# Reading a nanobody interface with a bacterial response regulator

The target is a response regulator from Alphaproteobacteria, possibly a single domain of it.

Target sequence: MAKILLVEDDPRIASFVTRGLKAEGHMLDIAGNGQTAMAMMRKADYPLVILDRMLPDFDGVTVCRQMRSENITARVLMLTARDA

Starting nanobody, numbered sequentially along the chain: QVQLVESGGGLVQAGDSLTLSCAASGRTFSLYTMGWFRQHPGKEREFVASIAWVGEETYYADSVKGRFTISRDDVKNMVYLQMNSLKPEDTAVYYCAASRSYPSRPSAEFFDYWGQGTQVTVSS

All structures and effects described here are computed predictions, and none has been confirmed by experiment.

## 1. Val54Ile

Each variant is compared with the parent, the best design so far, which here is the starting nanobody. The first substitution lengthens Val54, in the binder's CDR2, by one carbon. The parent cannot be placed on the target with confidence, so the valine has no known partners.

The variant comes out ahead in the prediction and becomes the parent. Ile54 rests against Thr18 on a target helix, and its extra nonpolar surface may help the loop settle there.

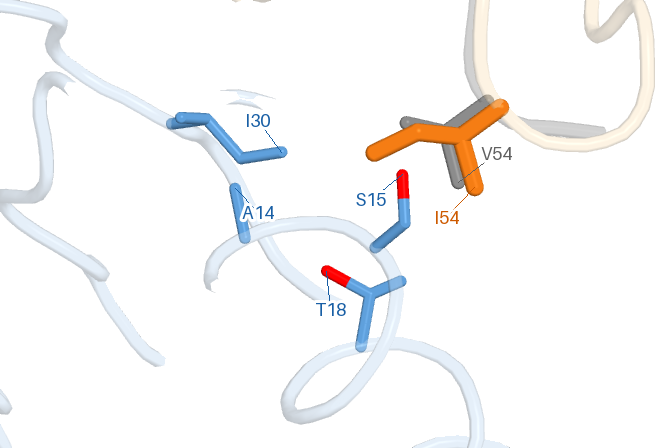
Val54Ile near target Ala14, Ser15, Thr18 and Ile30, with the old side chain gray, the new one orange and target residues blue. These views use one predicted model apiece and draw its polar contacts as dashes; the text counts only contacts that most of the models share.

## 2. Arg100Pro

Arg100, in the binder's CDR3, lies against target Pro11. Proline replaces its long, charged side chain with a ring that constrains the backbone.

The substitution is predicted to be harmful, and Arg100 stays. The nanobody adopts a different pose, in which Pro100 touches target Met40 and forms a main-chain hydrogen bond with the backbone of target Ile30. These contacts apparently do not make up for the arrangement they replace.

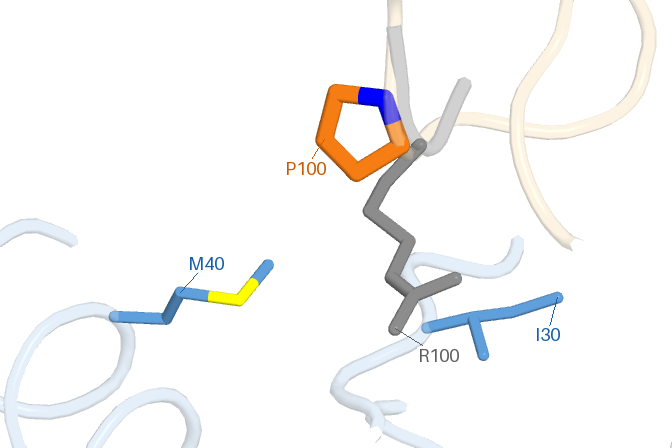
Arg100Pro with target Ile30 and Met40, the old binder laid onto the new pose.

## 3. Gly55Asp

Gly55 in CDR2 has no side chain and no lasting contact with the target. Aspartate adds a short, negatively charged group.

Predicted binding is stronger, so Asp55 is carried forward. It forms a salt bridge with target Arg19, on the same helix as Thr18. The likely gain comes from giving a positive target residue an oppositely charged partner at a previously unused position.

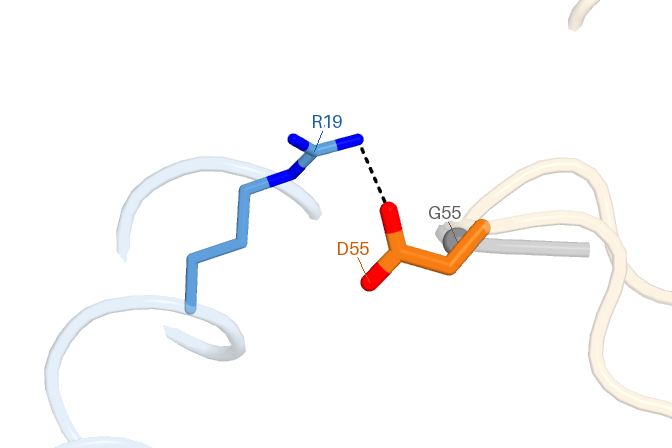
Gly55Asp beside target Arg19.

## 4. Trp53Phe

Trp53 in CDR2 sits against target Pro11 and Ile30, and it hydrogen bonds to both the Pro11 backbone and target Ser15. Phenylalanine is also aromatic, but smaller.

This variant falls far behind in the prediction and is dropped. Phe53 only grazes Pro11, Ser15 and Ile30, and a new salt bridge from binder Asp55 to target Lys22 does not compensate. Tryptophan probably suits the site because it combines a broad nonpolar face with a ring NH that can donate a hydrogen bond.

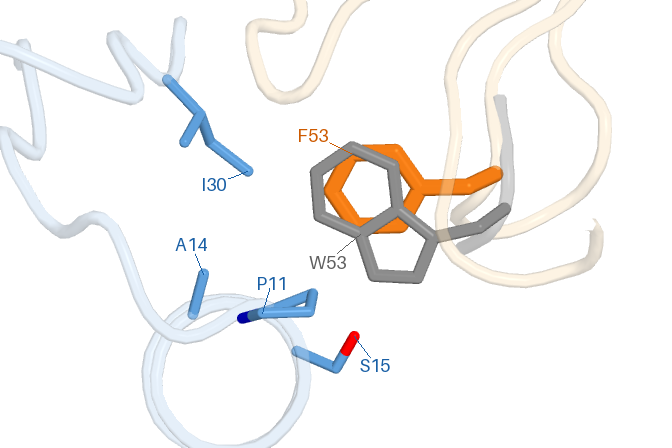
Trp53Phe among target Pro11, Ala14, Ser15 and Ile30.

## 5. Leu31Thr and Ala52Ser

This variant makes two binder positions more polar. Leu31 in CDR1 contacts target Pro11 and Arg12, while Ala52 in CDR2 has no consistent target partner.

Together the substitutions are predicted to be helpful, and both enter the parent. Thr31 keeps only the Pro11 contact, Ser52 stays out of the interface, and binder Trp53 loses its hydrogen bond to target Ser15. The contacts do not explain the gain, and neither substitution can be credited separately.

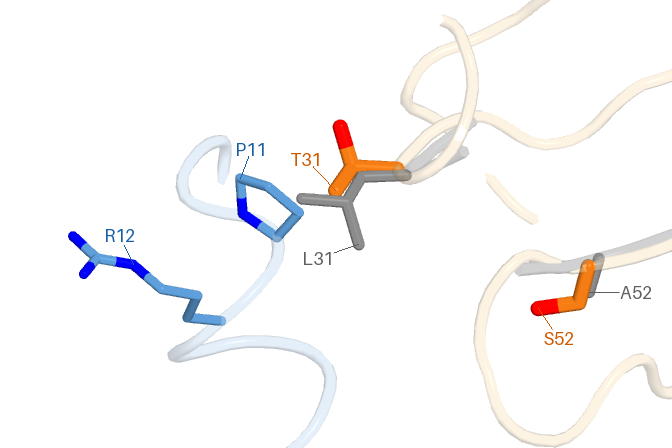
Leu31Thr and Ala52Ser, with target Pro11 and Arg12.

## 6. Trp53Phe with Thr31 and Ser52

Phenylalanine returns at position 53, now in the updated parent. Here Trp53 touches target Pro11 and Ile30 and hydrogen bonds to the Pro11 backbone.

Predicted binding is weaker, though by less than in variant 4, and the tryptophan remains. Phe53 reaches Pro11 but loses Ile30 and the hydrogen bond. Since this parent already lacks the Ser15 bond, that bond is unlikely to be the whole reason tryptophan is preferred.

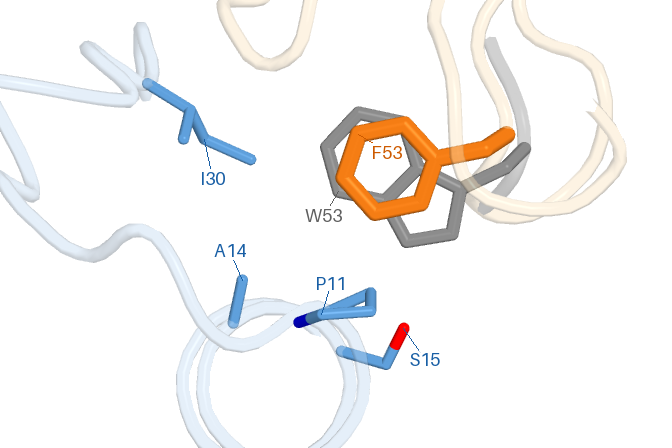
Trp53Phe in the updated parent, with target Pro11, Ala14, Ser15 and Ile30.

## 7. Arg105Glu

Arg105 in CDR3 makes no persistent contact with the target. Glutamate reverses its charge.

The variant comes out behind in the prediction, so the parent is unchanged. Glu105 finds no partner either, leaving the result unexplained by contacts. An effect on the loop's shape or on longer-range electrostatics is possible.

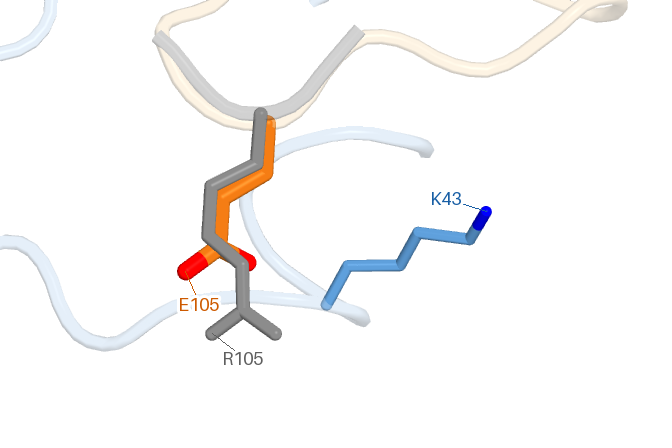
Arg105Glu, shown with target Lys43.

## 8. Trp53Tyr

Tyrosine offers an aromatic ring and a hydroxyl in place of Trp53, which spans target Pro11 and Ile30 and bonds to the Pro11 backbone.

The exchange is predicted to be harmful and is not kept. Tyr53 retains only the nonpolar contact with Pro11. Nearby, binder Ile54 picks up target Ala14, and binder Asp55 switches from target Arg19 to Lys22. A donor alone seems insufficient: the hydroxyl sits differently from tryptophan's NH, and the smaller ring does not reach Ile30.

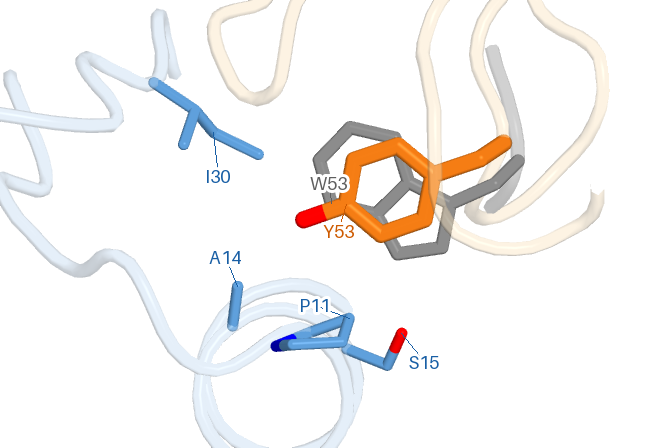
Trp53Tyr with target Pro11, Ala14, Ser15 and Ile30.

## 9. Pro103Gly

Pro103 in CDR3 leans against Met40 on another target helix. Glycine removes the ring and frees the backbone.

Predicted binding is much weaker, and proline is retained. Gly103 merely brushes target Asp29. Binder Ser104 loses its hydrogen bond to Asp29, and binder Trp53 loses both Ile30 and its bond to the Pro11 backbone. The spread of these losses suggests that proline holds CDR3 in shape as well as covering the methionine.

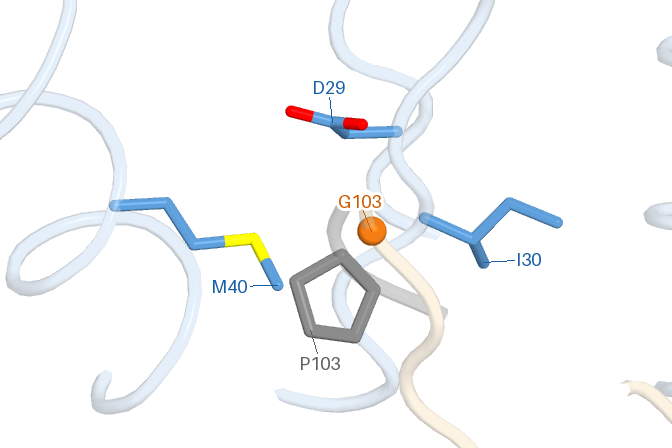
Pro103Gly near target Asp29, Ile30 and Met40.

## 10. Glu57Lys

Glu57 in CDR2 forms a salt bridge with target Lys22. Lysine turns this acidic position basic.

The prediction puts this variant far behind, so Glu57 stays. Lys57 has no stable partner, although binder Asp55 now pairs with Lys22. Binder Trp53 loses target Ile30 and its Pro11 hydrogen bond, and binder Ile54 leaves target Ser15. A positive charge facing a helix that carries Arg19 and Lys22 probably unsettles the whole loop.

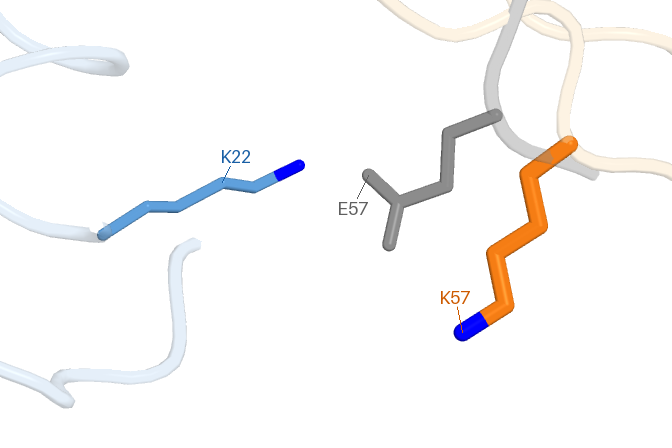
Glu57Lys opposite target Lys22.

## 11. Ile54Leu

Ile54 lies against target Ser15 and Thr18. Leucine has the same atoms but branches one carbon farther from the backbone.

The substitution is predicted to be very harmful and is discarded. Leu54 touches the same residues, yet binder Trp53 loses its bond to the target Pro11 backbone, and binder Arg100 parts from Pro11. With isoleucine ahead of both valine and leucine, the site appears to select for length and branching together.

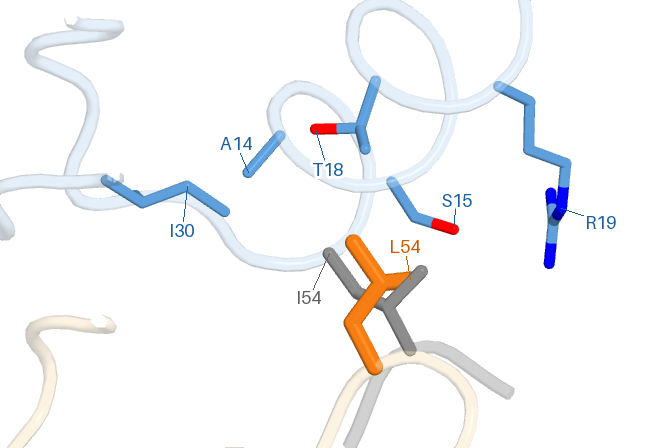
Ile54Leu alongside target Ala14, Ser15, Thr18, Arg19 and Ile30.

## 12. Asp55Asn

Asp55 is paired with target Arg19. Asparagine keeps nearly the same shape without the charge.

Predicted binding is weaker, and the parent keeps aspartate. Asn55 holds no regular contact with the target. This close comparison suggests that the benefit over glycine in variant 3 depends on the negative charge.

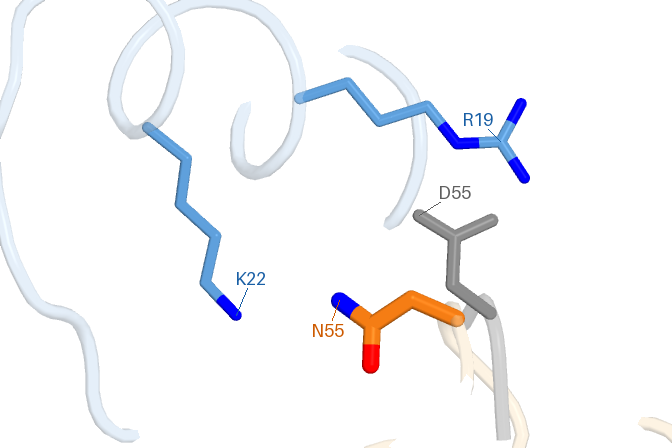
Asp55Asn with target Arg19 and Lys22.

## 13. Asp55Trp

The same aspartate, with its salt bridge to target Arg19, is now replaced by a large aromatic residue.

The variant comes out far behind in the prediction and is set aside. Trp55 lies against target Thr18 and Lys22, but the salt bridge is gone. Binder Trp53 also loses its bond to the target Pro11 backbone, and binder Ile54 loses target Ser15. Bulk probably displaces these neighbors, which would explain a larger penalty than asparagine's.

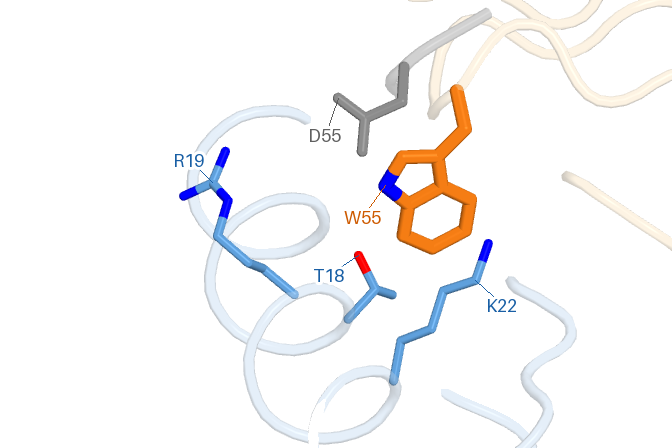
Asp55Trp against target Thr18, Arg19 and Lys22.

## 14. Phe110Ile

Phe110 in CDR3 covers target Ala39 and Met40. Isoleucine is also nonpolar, but smaller and branched.

Predicted binding is far weaker, so phenylalanine stays. Ile110 touches target Thr36 instead. Elsewhere, binder Trp53 loses target Ile30 and its Pro11 hydrogen bond, and binder Arg100 loses Pro11. The flat ring seems to seat CDR3 on this helix in a way that supports the rest of the interface.

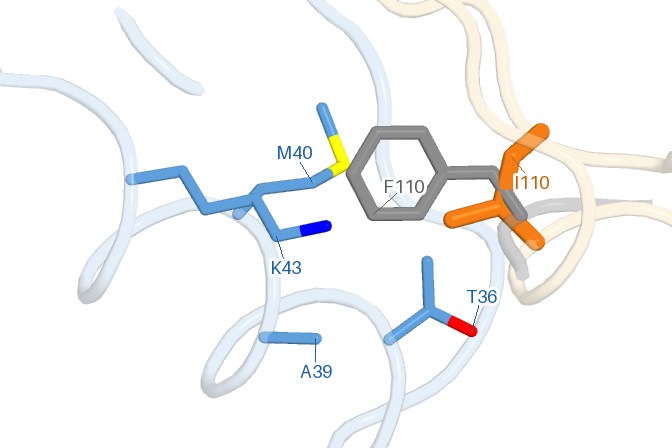
Phe110Ile with target Thr36, Ala39, Met40 and Lys43.

## 15. Arg100Ala

Alanine trims Arg100, which rests on target Pro11, to a methyl group.

This is predicted to be strongly harmful, and the parent stands. Ala100 makes only a glancing contact with target Gly32, and binder Trp53 loses its bond to the Pro11 backbone. Like proline, alanine lacks arginine's reach, which may be needed to hold Pro11 from the CDR3 side.

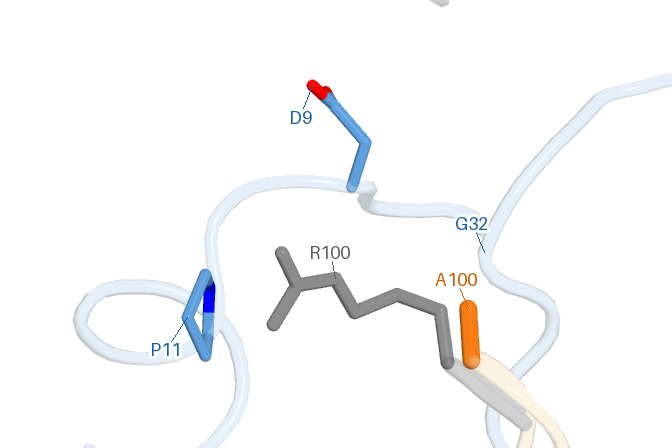
Arg100Ala near target Asp9, Pro11 and Gly32.

## 16. Phe110Trp

Tryptophan enlarges the aromatic side chain that Phe110 presents to target Ala39 and Met40.

The variant lands far behind in the prediction and is not carried forward. Trp110 spreads over target Thr36, Ala39, Met40 and Lys43, but binder Ser101 loses target Ala31 and binder Trp53 loses its Pro11 hydrogen bond. The larger ring may shift the nanobody, gaining local contact at the cost of the overall fit.

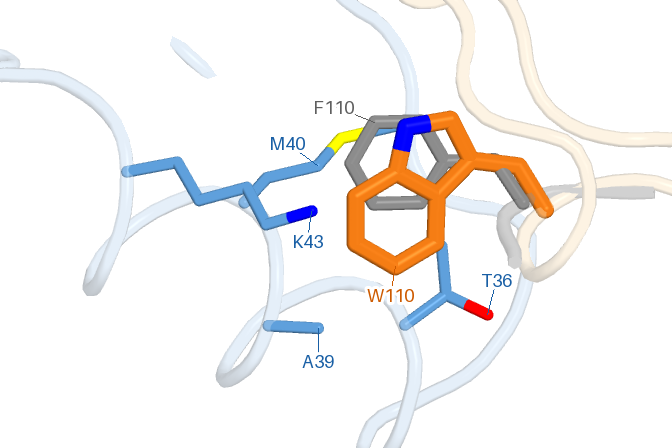
Phe110Trp over target Thr36, Ala39, Met40 and Lys43.

## 17. Tyr102Trp

Tyr102 in CDR3 touches Ile30 on a target strand, and their backbones share a hydrogen bond. Tryptophan supplies a larger ring system.

Predicted binding is stronger, and this variant becomes the parent. Trp102 keeps both interactions with Ile30, so no new partner accounts for the gain. The broader ring may cover the isoleucine more fully while leaving the backbone pairing intact.

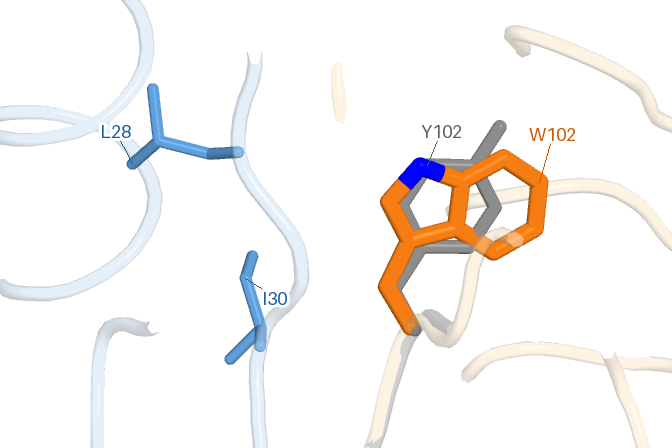
Tyr102Trp beside target Leu28 and Ile30.

## 18. Arg100Tyr

In the new parent, Arg100 still contacts target Pro11. Tyrosine is also large, but stiffer and uncharged.

The substitution is predicted to be severely harmful, and Arg100 is kept. The variant cannot be positioned reliably, so no new contacts can be assigned. Proline, alanine and tyrosine all trail arginine, suggesting that its flexible length, its charge or both matter. The nearby target sequence Glu8, Asp9 and Asp10 is acidic, although no salt bridge to it is seen.

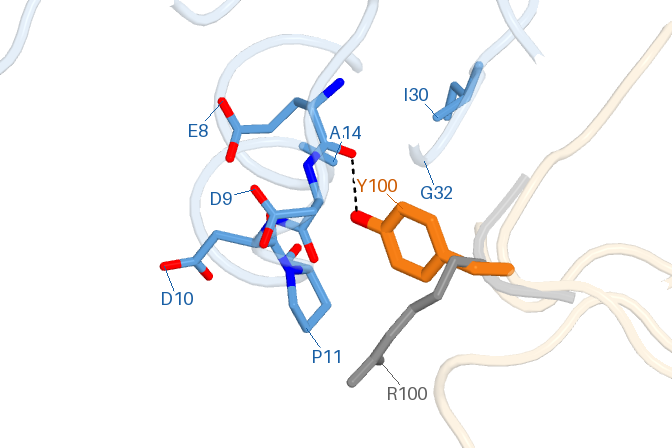
Arg100Tyr with target residues including Glu8, Asp9, Asp10, Pro11 and Gly32.

## 19. Trp53Tyr and Phe110Leu

Two aromatic positions change together. Trp53 touches target Pro11 and Ile30 and bonds to the Pro11 backbone, while Phe110 covers target Thr36, Ala39 and Met40 in this parent.

The pair comes out behind in the prediction, and neither substitution is kept. Tyr53 retains only contact with Pro11, and Leu110 only with Met40. Binder Asp55 trades target Arg19 for Lys22, and binder Ser107 gains a hydrogen bond to target Lys43. Reduced coverage is a plausible cause, but Trp53Tyr trails on its own in an earlier parent, so leucine's share is unknown.

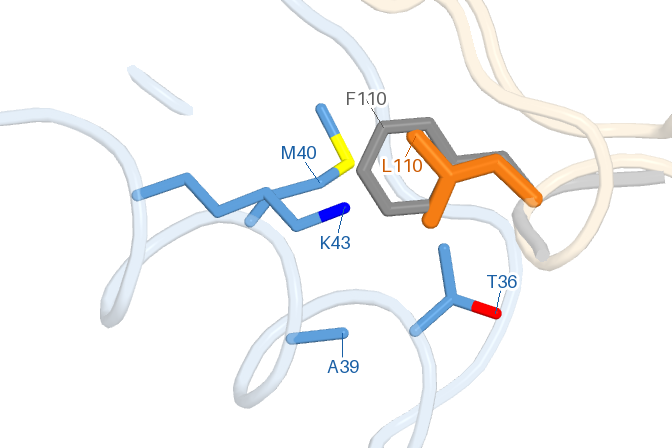
Phe110Leu with target Thr36, Ala39, Met40 and Lys43.

## What this target wants from a binder

The best design overall is variant 17, carrying Leu31Thr, Ala52Ser, Val54Ile, Gly55Asp and Tyr102Trp. It comes out far ahead of the starting nanobody in the prediction, and its modelled interface is confident.

Final sequence: QVQLVESGGGLVQAGDSLTLSCAASGRTFSTYTMGWFRQHPGKEREFVASISWIDEETYYADSVKGRFTISRDDVKNMVYLQMNSLKPEDTAVYYCAASRSWPSRPSAEFFDYWGQGTQVTVSS

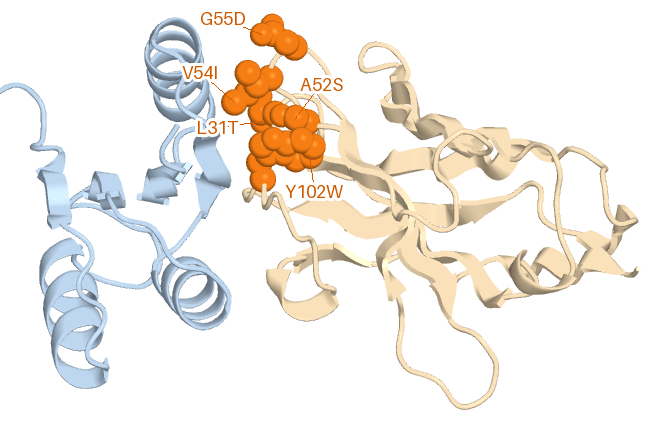
The whole final complex, with the target pale blue, the binder pale orange and side chains that differ from the start as orange spheres.

Around target Pro11, the predictions favor tryptophan at binder position 53, where it bonds to the backbone and also reaches target Ile30. They favor arginine at 100, with binder Thr31 adding further contact to Pro11. Farther along that helix, they prefer isoleucine at 54 against target Ser15 and Thr18, and acidic residues at 55 and 57 opposite target Arg19 and Lys22.

CDR3 engages the adjacent strands and the other helix. The predictions favor tryptophan at 102 against target Ile30, a rigid proline at 103 on target Met40, and phenylalanine at 110 across target Thr36, Ala39 and Met40. Other modelled contacts are not tested by substitution: binder Ser101 meets target Ala31 and hydrogen bonds to the Gly32 backbone, binder Ser104 hydrogen bonds to target Lys3 and Asp29, and binder Glu109 pairs with target Lys43.

The predictions disfavor smaller aromatics at 53, leucine at 54, removing or reversing the negative charges of CDR2, glycine at 103, glutamate at 105 and every replacement tried at 100. Added bulk helps at 102 but is penalized at 55 and 110. Many of the largest setbacks coincide with loss of the hydrogen bond from binder Trp53 to target Pro11, so the predictions favor substitutions that improve a local fit while leaving that bond in place.